The target was a bacterial dTTP/UTP pyrophosphatase, an enzyme that hydrolyses nucleoside triphosphates.

Target sequence: MEIILGSASPRRKELLKQMGFDFRILISDVEEVYDPSTPPEDVASVLAKLKAQFLKNKLGPRQLLICCDTTVILNNEVLGKPESKNEAKNTLRSLSGKRHEVISAVCMVYGDKTIEFKDSTSIEFKTLNEGEIEYYINEYQPFDKAGSYGIQEWIGHIGVSKIEGSYTNVMGLPTQLLYKEMEKLRSV

The starting binder was a 91-residue miniprotein: QERSKRLMAEQFIDRLVRKLARRYPGYLSDEELEAYRRVFRRFFRAFRRANAGLSVEEFLVAAHYYHAAVLERYVDALDRRFGLPRRRRRR

The site centred on a target loop running from Asp29 to Ser37, where acidic residues lay among the hydrophobic Val30, Val33 and Pro36. Beside it were the target's Leu50, Gln53 and Phe54, on a helix, and Glu83, in another loop. The binder met this surface with its first and third helices.

All structures and binding effects described here were computed, and none was measured. Each design was made from the best one so far, called the template, and compared with it. Mutations always refer to the binder.

## Design 1: Leu60Gln + His64Phe

With Leu60Gln + His64Phe, predicted binding was greatly reduced. In the template's third helix, Leu60 lay against the target's Val33 and Leu50, while His64 touched Val30, Glu31 and Phe54 and hydrogen-bonded to the Glu31 backbone. The mutant could not be placed reliably on the target. Glutamine brought a polar group to a hydrophobic patch, and phenylalanine could not supply the hydrogen bond, so either might have been responsible. The pair was discarded.

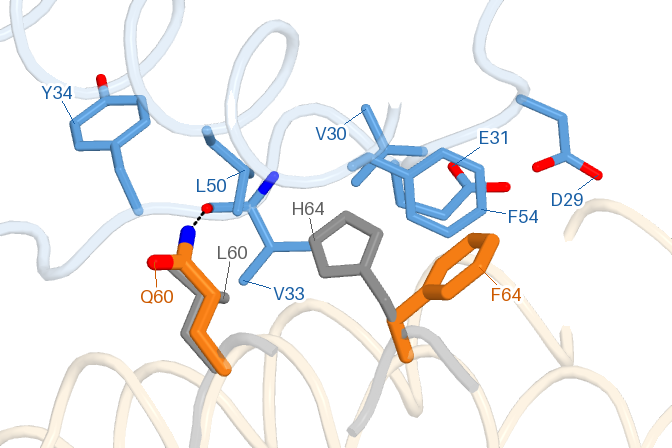
Leu60Gln + His64Phe near the target's Glu31, Val33, Leu50 and Phe54, with old side chains in gray, new ones in orange and target residues in blue. Here and below, any dashes link polar atoms that lie close in one sampled model; a bond that most other predictions lack is treated as absent in the text.

## Design 2: Phe12Gln

Phe12Gln came out far behind in the prediction. Phe12, in the first helix, had rested on the target's Glu31 and Val33, and its replacement left no trustworthy binding arrangement. A broad nonpolar ring can cover both a valine and the carbon stem of a glutamate, which the smaller, polar glutamine probably could not do. Phe12 stayed.

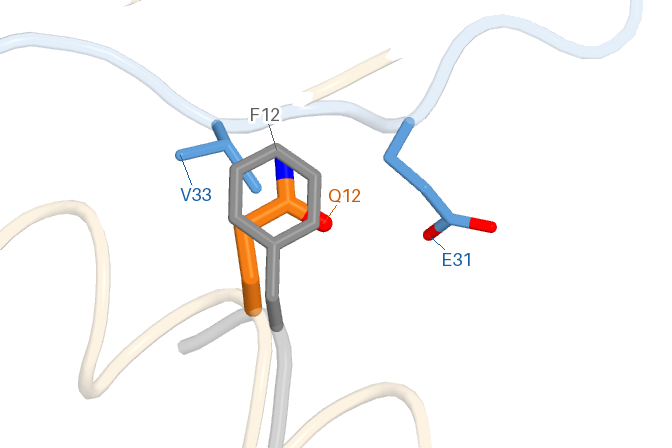
Phe12Gln beside the target's Glu31 and Val33.

## Design 3: Leu60Val

Leu60Val left predicted binding essentially unchanged. The shorter side chain still reached the target's Leu50 but no longer met Val33. That contact was apparently dispensable while position 60 remained hydrophobic. With nothing gained, the template kept leucine.

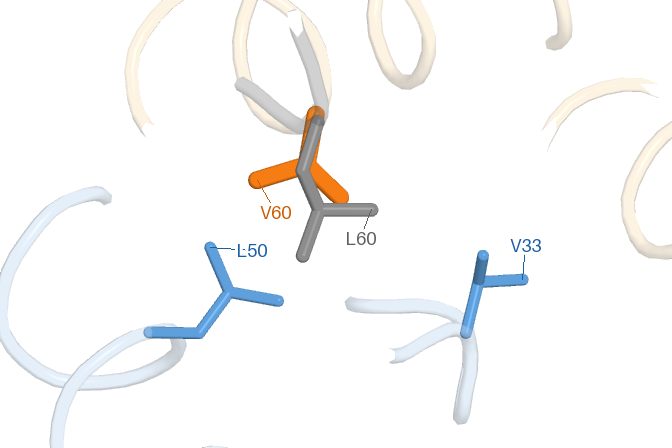
Leu60Val with the target's Val33 and Leu50.

## Design 4: His64Gln

With His64Gln, predicted affinity rose sharply. Like histidine, glutamine touched the target's Val30, Glu31 and Phe54 and hydrogen-bonded to the Glu31 backbone. Nearby, the binder's His67 gained a hydrogen bond to Glu31. The flexible amide may have met the backbone with better geometry and let its neighbour settle, although such similar contacts did not fully explain so large a gain. This design became the template.

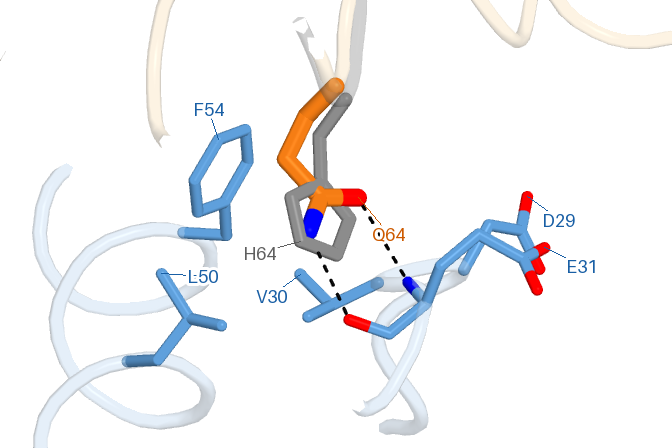
His64Gln among the target's Val30, Glu31 and Phe54.

## Design 5: His67Arg + Arg73Pro

The modelled interface improved with His67Arg + Arg73Pro, both in the third helix. Arg67 gave up histidine's hydrogen bond to the target's Glu31 but still lay against that residue, and it reached Asp29 to form a salt bridge and a backbone hydrogen bond. A long, positive side chain suited this acidic stretch.

Position 73 had no lasting target contact before or after, though proline can bend a helix, and the binder's Glu72 now sat near the like-charged Glu31. Arg67 offered the more direct explanation, but neither mutation was tested alone. Both were carried into the template.

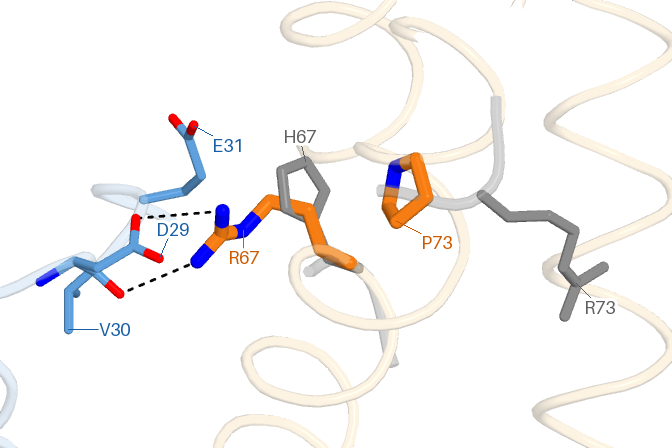
His67Arg + Arg73Pro, shown with the target's Asp29, Val30 and Glu31.

## Design 6: Val61Leu + Tyr65Phe

Val61Leu + Tyr65Phe came out about level in the prediction. Val61 had touched the target's Phe54, and leucine extended that contact to Leu50 and Gln53. Phe65 met Phe54 just as tyrosine had. Elsewhere, the binder's Glu57 formed a salt bridge with the target's Lys49, and its Gln64 reached Leu50. The extra contacts brought no net benefit, and neither mutation was kept.

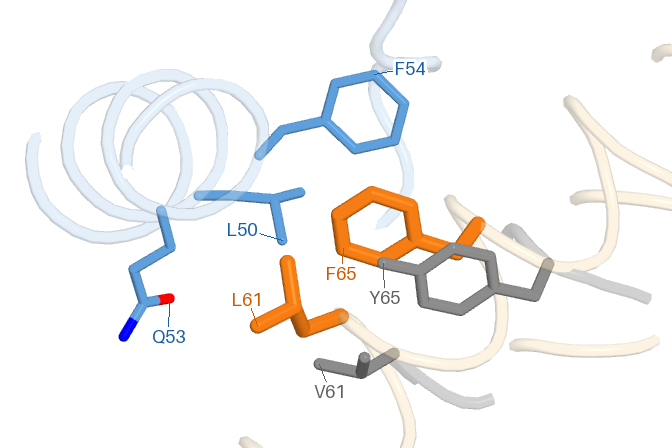
Val61Leu + Tyr65Phe facing the target's Leu50, Gln53 and Phe54.

## Design 7: Phe12Leu + Glu31Ala

Predicted affinity fell with Phe12Leu + Glu31Ala. The binder's own Glu31, in its second helix, made no stable target contact, and neither did the alanine. Leu12 still touched the target's Glu31 and Val33, but the surroundings shifted: the binder's Arg15, Arg18 and Val61 lost their packing against Glu32, Glu83 and Phe54, respectively. New contacts with the target's Lys49 and Gln53 did not compensate. The smaller residue at position 12 may have changed how the binder sat, though this pair alone could not show it. The template was retained.

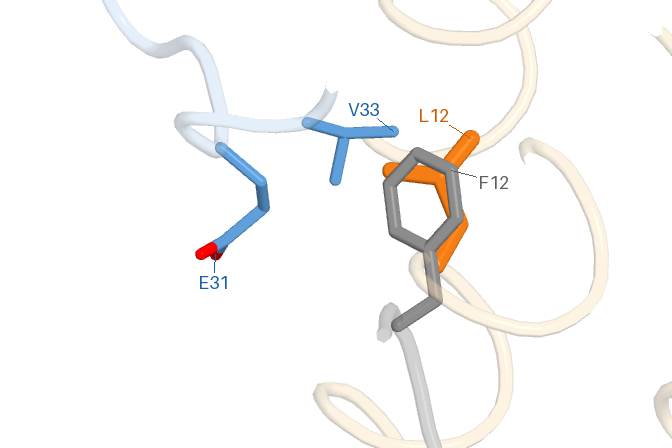
Phe12Leu next to the target's Glu31 and Val33.

## Design 8: Lys19Arg

Lys19Arg made no appreciable difference to predicted binding. In the starting design, this first-helix lysine had formed a salt bridge with the target's Glu31, but in the current template it had no persistent contact. Arginine made none either, so the exchange simply preserved a peripheral positive charge. It was not adopted.

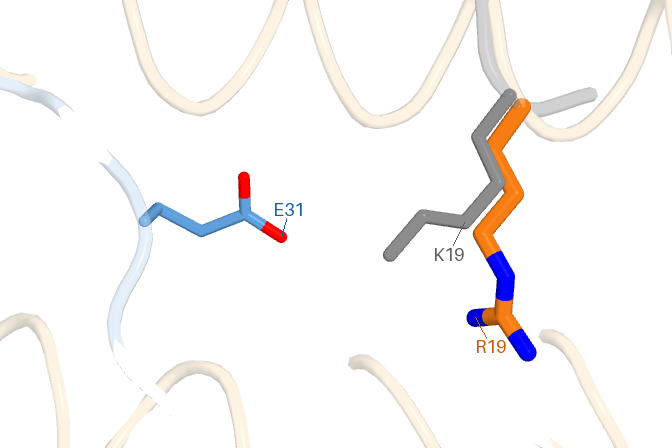
Lys19Arg and the target's Glu31.

## Design 9: Leu7Ser + Met8Ile

The modelled interface deteriorated with Leu7Ser + Met8Ile, near the start of the first helix. Serine still touched the target's Pro36 but offered less nonpolar surface than leucine. Met8 had stretched along the target's Val33, Tyr34 and Asp35, whereas the shorter, branched isoleucine missed Tyr34, which the binder's Leu60 now contacted. Either loss of coverage could have mattered, and both mutations were dropped.

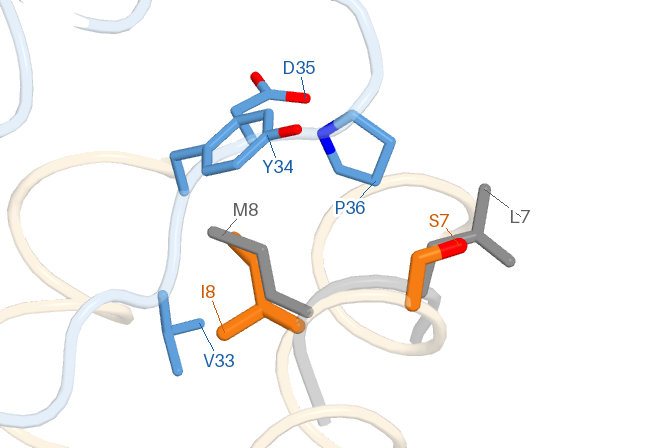
Leu7Ser + Met8Ile along the target's Val33, Tyr34, Asp35 and Pro36.

## Design 10: Leu7Ser

Leu7Ser alone reduced predicted binding. Contact with the target's Pro36 persisted, the binder's Arg67 gained a salt bridge to Glu31, and the binder's Glu72 no longer lay close to that acid. These seemingly helpful shifts were not enough, suggesting that the proline ring needed a substantial hydrophobic partner. Leu7 was kept, and the result showed that design 9 could have fallen behind without any harm from Met8Ile.

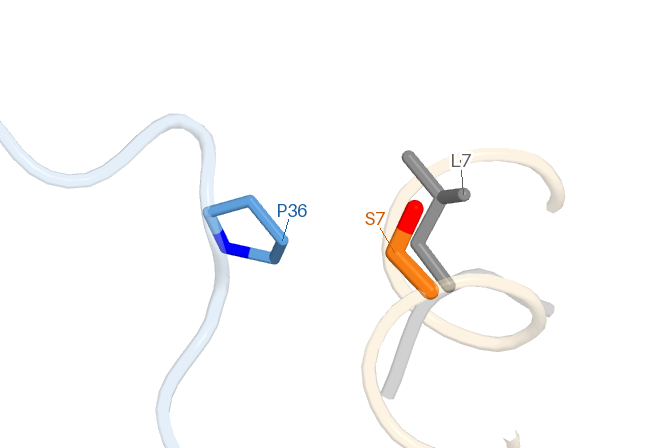
Leu7Ser against the target's Pro36.

## Design 11: Phe12Leu

On its own, Phe12Leu came out behind in the prediction. Leucine retained the contacts with the target's Glu31 and Val33, but again the binder's Arg15 stopped packing against Glu32 and its Val61 moved from Phe54 to Gln53. A salt bridge to the target's Lys49 and a hydrogen bond to its Phe54 backbone did not rescue the design, which was set aside.

This mutation was therefore sufficient for a setback like that of design 7. Together with Phe12Gln, it suggested that hydrophobicity helped here, but that the ring's size and shape mattered too.

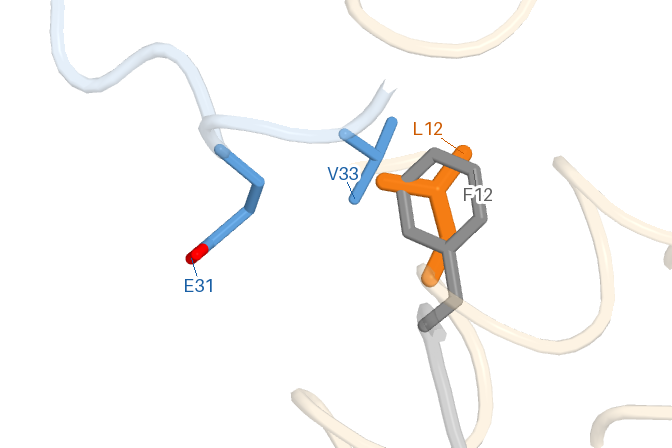
Phe12Leu at the target's Glu31 and Val33.

## Design 12: Gln11Trp

Predicted affinity dropped with Gln11Trp. In the first helix, Gln11 had touched the target's Val33 and hydrogen-bonded to the Tyr34 backbone. Tryptophan lay against both residues but lost the bond, and the binder's Arg15 lost its packing and backbone hydrogen bond with Glu32. Bulk seemed a poor substitute for a polar group matched to the loop's backbone. Gln11 remained.

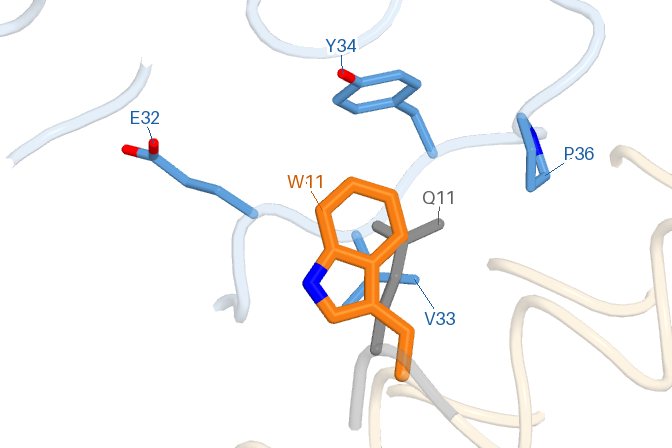
Gln11Trp beside the target's Glu32, Val33, Tyr34 and Pro36.

## Design 13: Leu7Ser + Phe12Leu

Under Leu7Ser + Phe12Leu, the modelled interface deteriorated severely. Ser7 still met the target's Pro36, and Leu12 its Glu31 and Val33, but the binder's Arg15 and Arg18 no longer packed against Glu32 and Glu83. The pair fared worse than either mutation alone, probably because the first helix had lost hydrophobic support at both places. It was not carried forward.

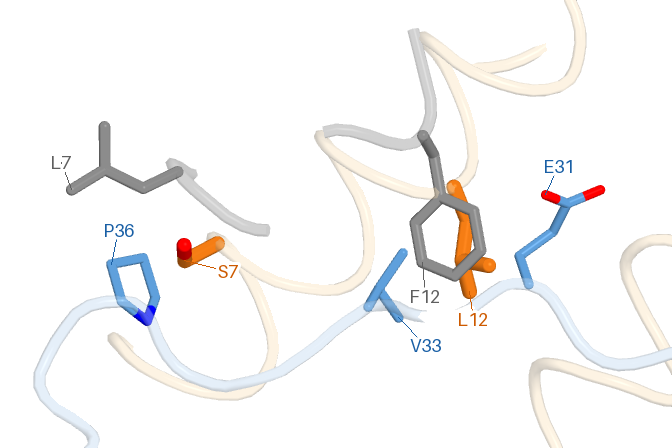
Leu7Ser + Phe12Leu with the target's Glu31, Val33 and Pro36.

## Design 14: Tyr65Phe + Val75Ala

Predicted binding was reduced by Tyr65Phe + Val75Ala. Phe65 preserved the contact with the target's Phe54, and position 75, farther along the third helix, had no regular target partner in either form. The contacts did not explain the decline. Since Tyr65Phe had been tolerated in design 6, Val75Ala may have disturbed the binder's own packing, but it was not tested separately. The template stood.

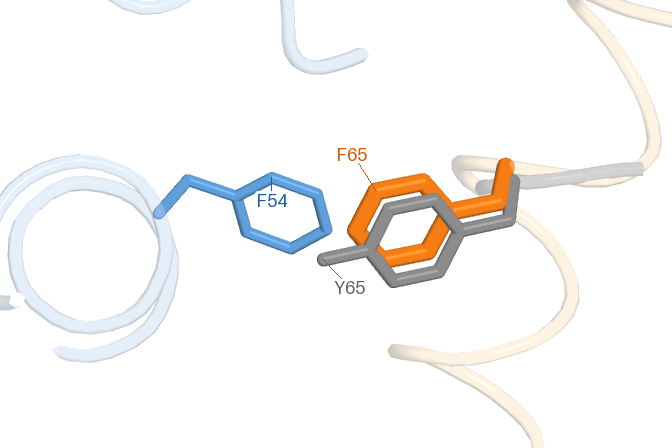
Tyr65Phe against the target's Phe54.

## Design 15: Arg15Ile + Gln64Arg

Predicted affinity fell steeply with Arg15Ile + Gln64Arg. Arg15, in the first helix, had lain along the target's Glu31 and Glu32, forming a salt bridge with the former and a backbone hydrogen bond with the latter. Isoleucine merely touched Glu31.

Arg64 hydrogen-bonded to the target backbone at Glu31 and Val33, but traded packing against Glu31 and Phe54 for Leu50. The binder's Leu60 and Val61 lost their contacts with Leu50 and Phe54, and its Asp14 came near the target's negative Glu83. Crowding at position 64 and lost charge at position 15 were both plausible causes. Neither mutation was retained.

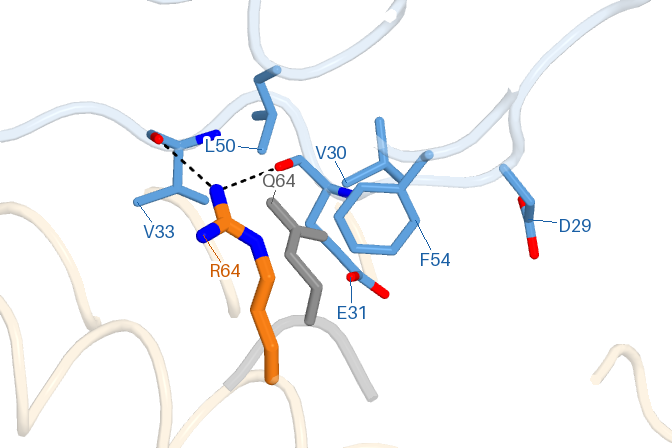
Arg15Ile + Gln64Arg in a view of Arg64's site, with the target's Val30, Glu31, Val33, Leu50 and Phe54.

## Design 16: Arg15Lys + Arg22Lys

With Arg15Lys + Arg22Lys, predicted binding was about the same. Lys15 touched the target's Glu31 and Val33 without arginine's salt bridge or backbone hydrogen bond, while position 22, later in the same helix, stayed out of steady contact. Those bonds thus appeared nonessential, at least with a long, positive side chain still beside the acidic loop. The template kept both arginines.

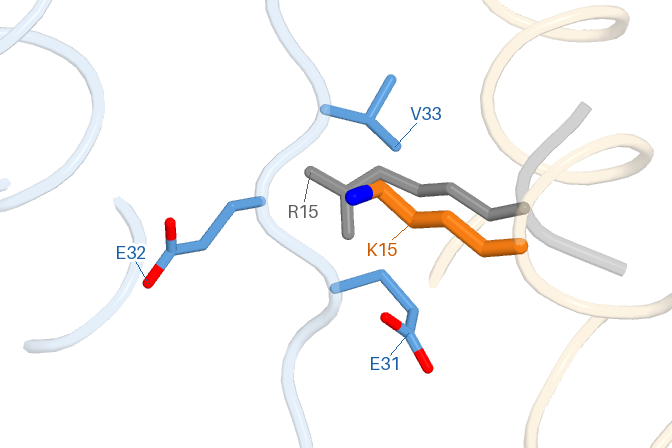
Arg15Lys near the target's Glu31, Glu32 and Val33.

## Design 17: Ile13Val + Val61Leu

Ile13Val + Val61Leu left predicted affinity effectively unchanged. Position 13, in the first helix, had no consistent target contact with either residue. As in design 6, Leu61 spread across the target's Leu50, Gln53 and Phe54, and the salt bridge to its Lys49 appeared. Valine apparently covered this patch well enough, and the pair was not adopted.

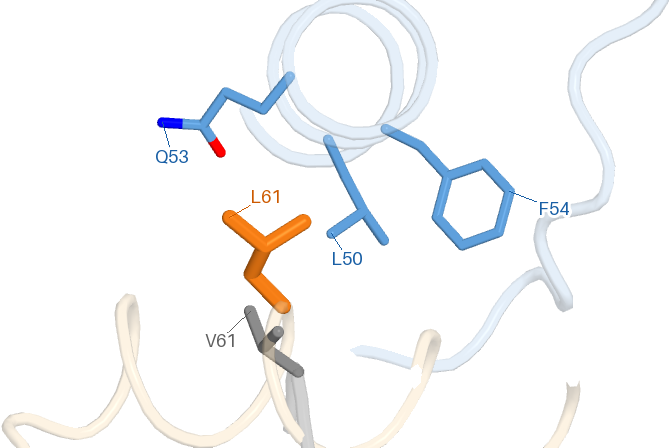
Val61Leu with the target's Leu50, Gln53 and Phe54.

The best design overall was design 5, which carried His64Gln + His67Arg + Arg73Pro. It came out far ahead of the starting binder in the prediction, with a confidently modelled interface.

Final sequence: QERSKRLMAEQFIDRLVRKLARRYPGYLSDEELEAYRRVFRRFFRAFRRANAGLSVEEFLVAAQYYRAAVLEPYVDALDRRFGLPRRRRRR

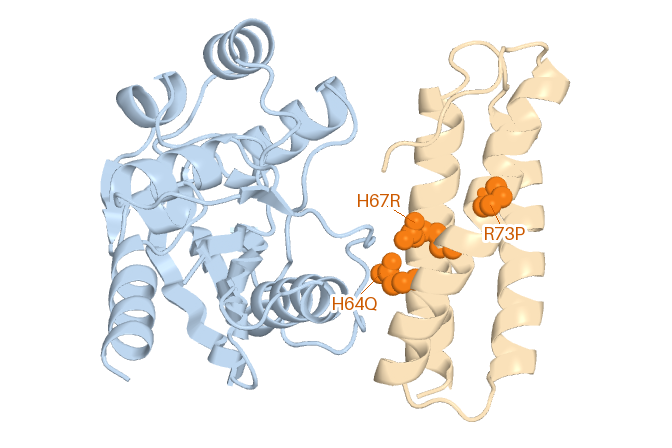
The final complex, with the target in pale blue, the binder in pale orange and side chains that differ from the start as orange spheres.

Against this target, the predictions favored a binder that covered the loop's nonpolar surfaces while hydrogen-bonding to its backbone. On the first helix, that meant a sizeable hydrophobic residue at position 7 for the target's Pro36, phenylalanine at 12 for Glu31 and Val33, and glutamine at 11 for the Tyr34 backbone. Arginine or lysine served at position 15, beside the acidic Glu31.

On the third helix, the clearest predicted gain came from glutamine at position 64, bonded to the target's Glu31 backbone. Arginine at 67, paired with the target's Asp29, was favored in combination with Pro73. Valine or leucine sufficed at positions 60 and 61, facing the target's Leu50 and Phe54, with an aromatic residue at 65.

The predictions argued against small or polar replacements at positions 7 and 12, and against tryptophan at 11. Phenylalanine or arginine at 64, glutamine at 60 and isoleucine at 15 also warranted caution, although each was tried only in a pair. Extra contacts around the target's helix did not in themselves improve predicted binding.